Interviewer: Which surface of the target does this binder cover?

Designer: A patch of beta strands and nearby loops on a Campylobacterota protein containing a HicB-like antitoxin domain. The strands offer valines, serines and aromatic rings, while the loops carry several acidic side chains. All structures here are computed, so every effect on binding is a prediction rather than a measurement.

Interviewer: The target sequence is: MEYIAFIHKEANSYVAVVPDLDYTSSFGNTFTEAVHNIVEACELYAEDEEILPIARSLEVLTKDEDLETNATPQLINIKIEKNVRINVMLPAGLLREVNTKAEETYHGNRSAYIQDLMQRDIAMQI

The starting design, a 66-residue minibinder, is: SIEPLFPGAPEKYRRRLIFYLKLFLQAVRKGASLEVIREFYESLKNQPGAPEKAVEYARKILDRLQ

Each mutant is made from the best design so far, the incumbent, and compared with it. What does Glu39 to Arg do in the binder's second helix?

Designer: Predicted affinity falls sharply. Glu39 hydrogen-bonds to the target's Ser13 and the backbone of Ala11 and Asn12, despite the like charge of target Glu10 nearby. The mutant has no reliable pose, probably because arginine cannot accept hydrogen bonds as a carboxylate does.

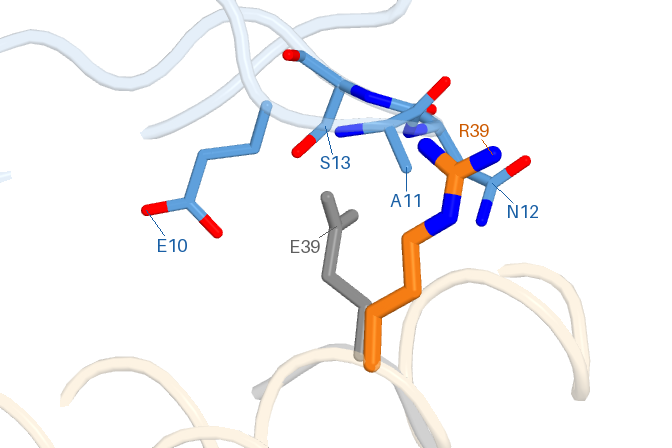
Glu39 (gray) to Arg (orange), overlaid on the earlier pose, with target Glu10, Ala11, Asn12 and Ser13 in blue. In every panel, a dashed line is a polar contact in that particular model; the text follows the consensus of the predictions, so the two can differ.

Interviewer: And Ala27 to Trp, in the first helix?

Designer: That mutant scores far below the incumbent. Alanine's methyl group rests against target Phe27. With tryptophan the binder cannot be placed confidently, suggesting too little room for the ring.

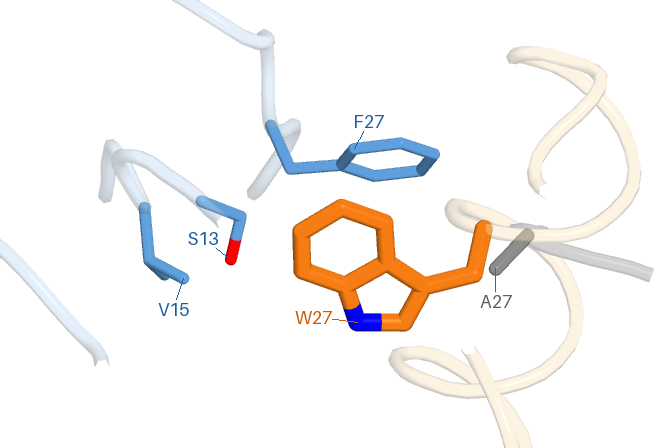
Ala27 to Trp, overlaid on the earlier pose, with target Ser13, Val15 and Phe27.

Interviewer: What about Leu23 to Gln, one turn earlier?

Designer: The modelled interface deteriorates badly. Leu23 lies across target Val15, Ser25 and Ser26, and the mutant's placement is uncertain. Burying a polar amide there is probably costly.

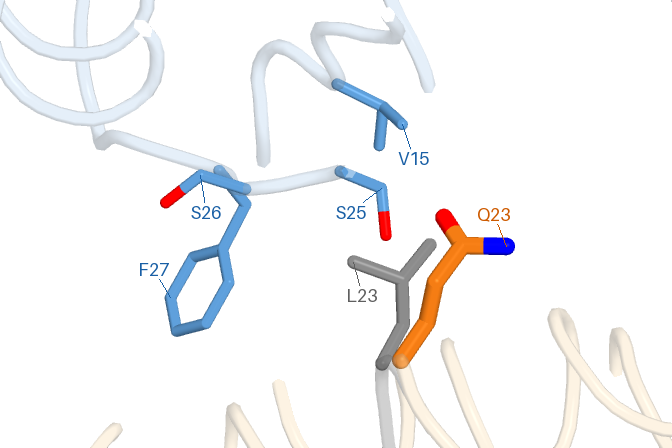
Leu23 to Gln, overlaid on the earlier pose, with target Val15, Ser25, Ser26 and Phe27.

Interviewer: How does Phe40 to Val fare in the second helix?

Designer: It scores far below the incumbent. Phe40 meets target Val15 and Phe27, and valine is probably too short to fill that space. No dependable pose emerges.

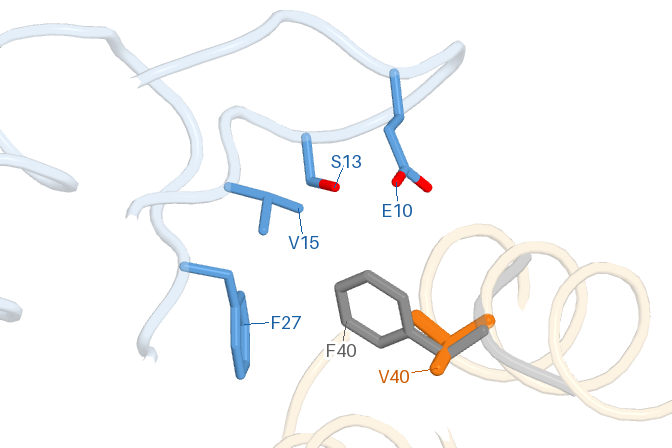
Phe40 to Val, overlaid on the earlier pose, with target Glu10, Ser13, Val15 and Phe27.

Interviewer: And Phe19 to Ile, in the first helix?

Designer: Predicted affinity rises sharply, and this mutant becomes the incumbent. Phenylalanine contacts target Val15, Val17 and Ser25; isoleucine keeps Val17 and trades the others for Tyr23. Its compact shape may fit these strands better. The gain comes even though binder Gln26 loses its hydrogen bond to target Ser26 and its contact with Phe27.

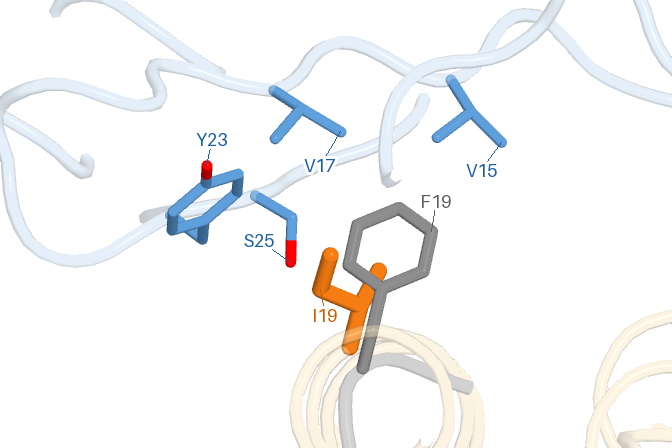
Phe19 to Ile, with target Val15, Val17, Tyr23 and Ser25.

Interviewer: With Ile19 carried forward, what does Ala27 to Ile do?

Designer: The modelled interface deteriorates severely. Alanine's contact with target Phe27 gives way to an uncertain pose. Isoleucine is smaller than tryptophan, but apparently still too bulky.

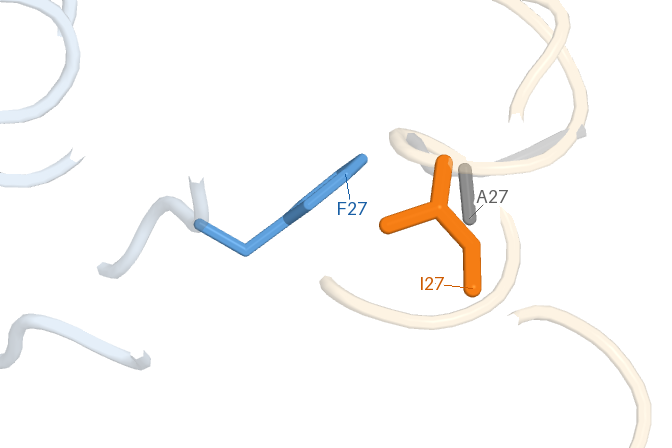
Ala27 to Ile, overlaid on the earlier pose, with target Phe27.

Interviewer: What about Arg16 to Tyr, in the first helix?

Designer: Predicted affinity falls steeply. Arg16 lies against target Asp66, hydrogen-bonds to its backbone and forms a salt bridge with Glu68. Tyrosine only grazes Asp66 and Leu67, and binder Arg15 also loses its packing against Asp66. This acidic loop seems to favor a positive charge.

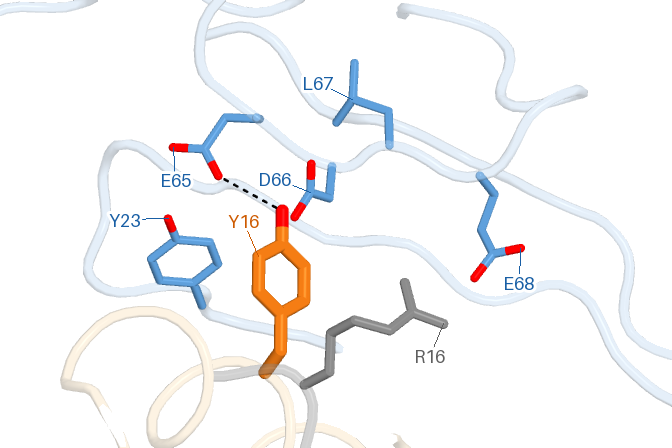
Arg16 to Tyr, with target Tyr23, Glu65, Asp66, Leu67 and Glu68.

Interviewer: And Ala27 to Val?

Designer: This scores far below the incumbent. The binder again lacks a convincing pose, so even a modest branched side chain appears to crowd the spot where alanine meets target Phe27.

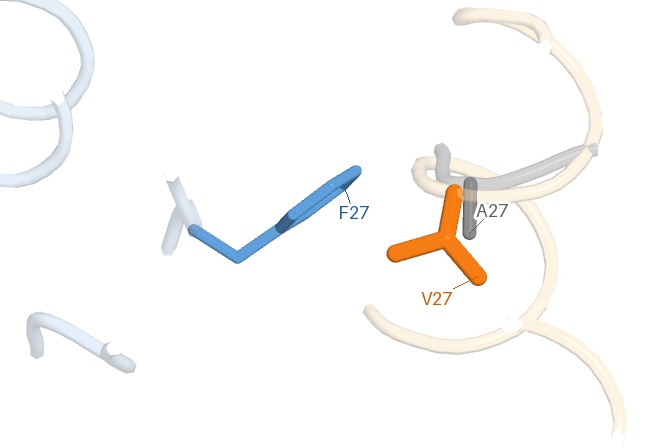
Ala27 to Val, overlaid on the earlier pose, with target Phe27.

Interviewer: How does Arg16 to Lys compare?

Designer: Predicted affinity is about unchanged, and the incumbent stays. Lysine keeps the packing against target Asp66 and the salt bridge with Glu68, though the backbone hydrogen bond goes, as does binder Ile19's contact with target Val17. Charge seems to matter more than that hydrogen bond.

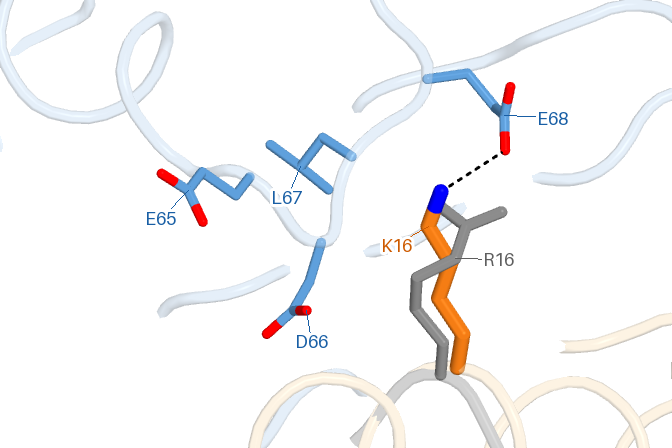
Arg16 to Lys, with target Glu65, Asp66, Leu67 and Glu68.

Interviewer: What about Ala32 to Ser, in the loop between the first and second helices?

Designer: It scores about level, so alanine stays. Ala32 sits against target Phe27, which serine only brushes, and binder Val36 loses contact with target Asn12. A small polar residue seems tolerable here.

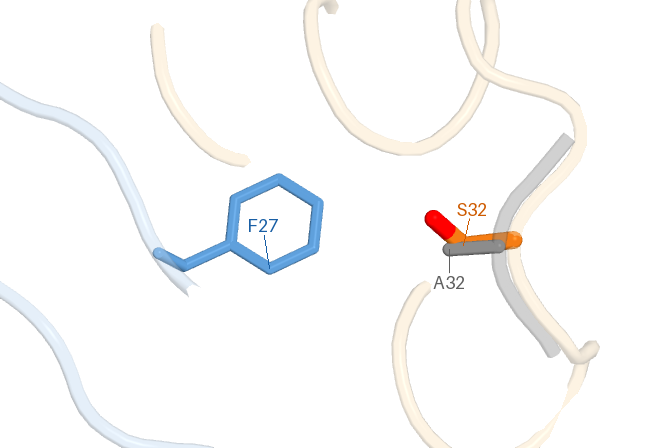
Ala32 to Ser, with target Phe27.

Interviewer: And Gln26 to Leu, in the first helix?

Designer: Predicted affinity holds roughly steady, and the replacement is not kept. Glutamine's hydrogen bond to the backbone of target Ser25 is exchanged for leucine's packing against Ser26 and Phe27, plausibly an even trade.

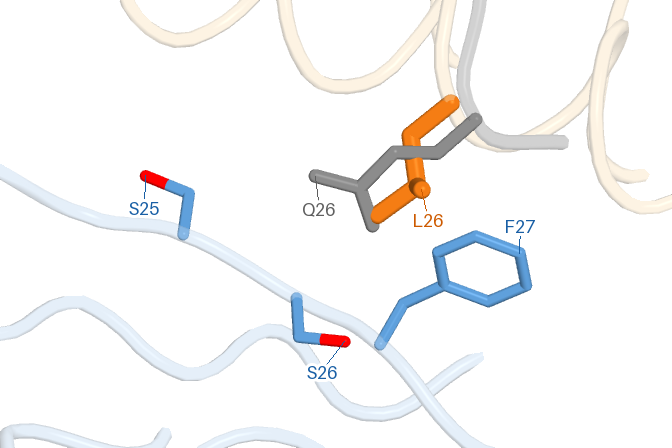
Gln26 to Leu, with target Ser25, Ser26 and Phe27.

Interviewer: What does Ala32 to Ile do?

Designer: The mutant scores below the incumbent. Both residues contact target Phe27, so the contacts don't explain the drop. The binder's loop may simply prefer a small side chain.

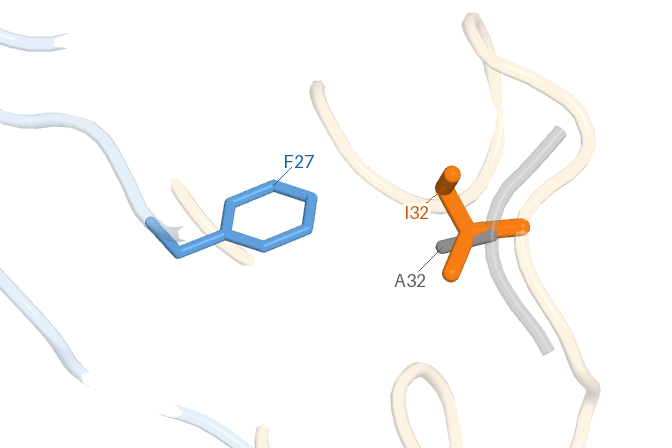
Ala32 to Ile, with target Phe27.

Interviewer: How about Arg15 to Ile, in the first helix?

Designer: The modelled interface deteriorates greatly. Arg15 lies against target Tyr23 and forms a salt bridge with Asp66. Isoleucine has neither the reach nor the charge, which may be why the mutant has no trustworthy pose.

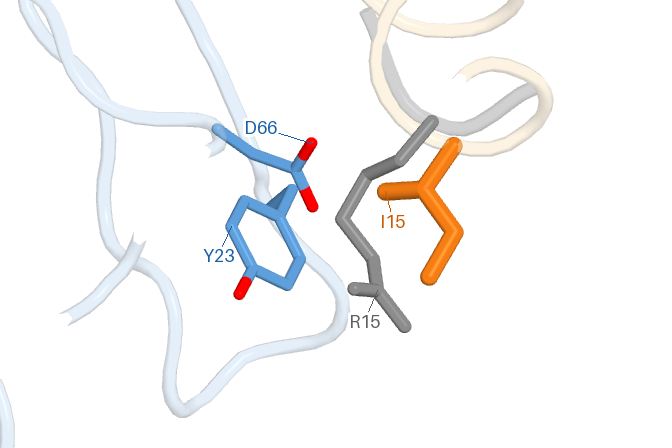
Arg15 to Ile, overlaid on the earlier pose, with target Tyr23 and Asp66.

Interviewer: And Tyr13 to Gln, in the same helix?

Designer: It roughly ties with the incumbent, which stays. Neither residue touches the target consistently. Binder Glu39 loses its packing against target Asn12, at no evident cost.

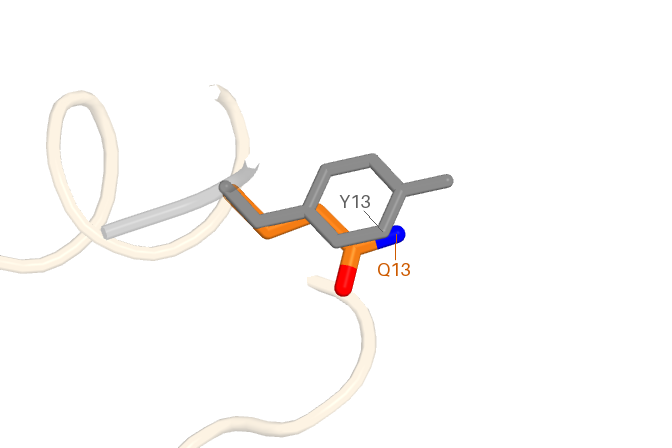
Tyr13 to Gln, with no target residue close enough to draw.

Interviewer: What happens with Gln26 to Thr?

Designer: Predicted affinity falls a long way. Threonine contacts target Phe27 and lacks the hydrogen bond to Ser25. Leucine loses that bond harmlessly, so its loss alone is no explanation. Perhaps threonine, short and beta-branched, compensates less and suits the helix poorly.

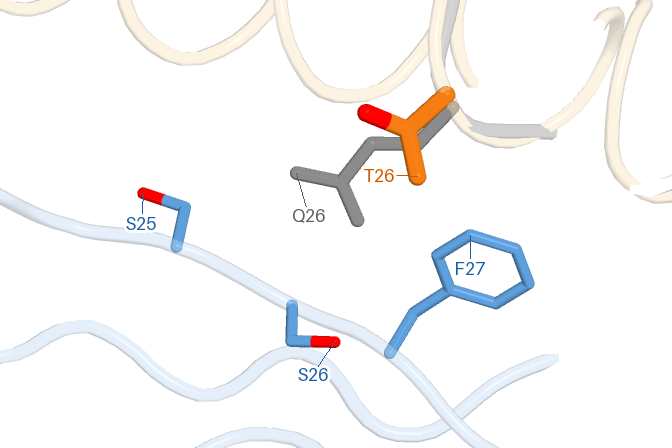
Gln26 to Thr, with target Ser25, Ser26 and Phe27.

Interviewer: And Leu17 to Ala, also in the first helix?

Designer: This mutant scores above the incumbent and takes its place. Neither residue makes lasting contact with the target, so the contacts offer no explanation. An indirect effect on the binder's helix is possible.

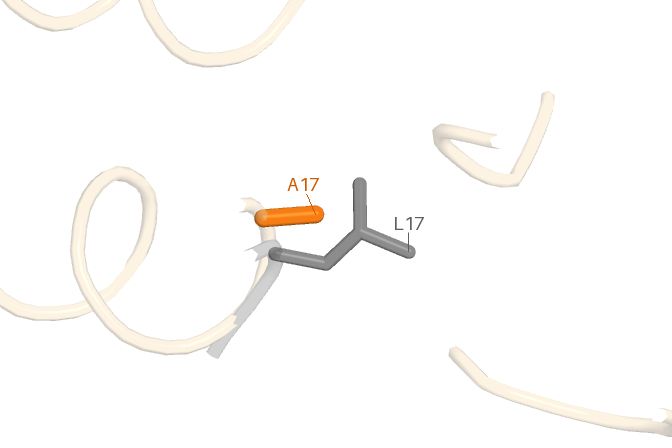
Leu17 to Ala, with no target residue close enough to draw.

Interviewer: With Ala17 and Ile19 in place, what does Ala27 to His do?

Designer: Predicted affinity falls heavily. Alanine fits against target Phe27, whereas histidine leaves the binder's position unresolved. Since polar and nonpolar replacements fare alike, size is the likely cause.

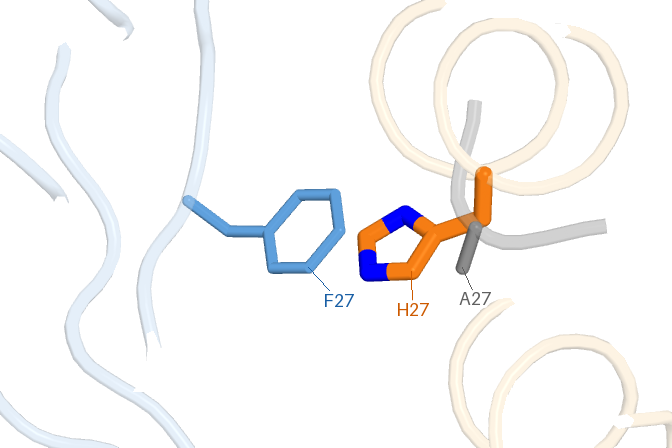
Ala27 to His, overlaid on the earlier pose, with target Phe27.

Interviewer: Which design is best overall?

Designer: The one combining Phe19 to Ile with Leu17 to Ala. It scores far above the start, and its interface is predicted with confidence. Its sequence is: SIEPLFPGAPEKYRRRAIIYLKLFLQAVRKGASLEVIREFYESLKNQPGAPEKAVEYARKILDRLQ

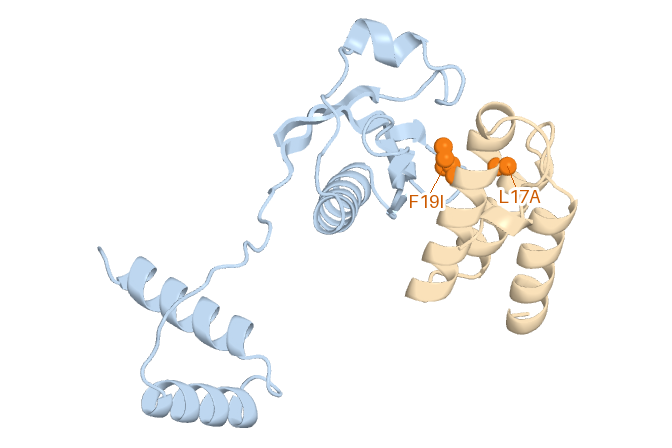
The final complex, with the target pale blue, the binder pale orange and the changed side chains, Ala17 and Ile19, as orange spheres.

Interviewer: What does this target want from a binder?

Designer: The predictions favor a hydrophobic center over the strands: binder Ile19 against target Val17 and Tyr23, and binder Leu23 and Phe40 against target Val15 and Phe27. Beside that Phe27 ring, they favor small binder residues, alanine at 27 and alanine or serine at 32.

At the target's loops, they favor charged side chains. Binder Arg15 pairs with target Asp66, arginine or lysine at binder position 16 pairs with target Glu68, and binder Glu39 hydrogen-bonds to the target's stretch from Ala11 to Ser13. Binder Tyr20 and Val36 also make contacts, but no replacement tests them. Position 26 accepts glutamine or leucine, and alanine is preferred to leucine at 17, off the interface.

The replacements to avoid, by these predictions, are those that enlarge the binder's Ala27, put bulk at 32, remove the positive charge at 15 or 16, reverse the charge at 39, make 23 polar, shrink 40 or put threonine at 26.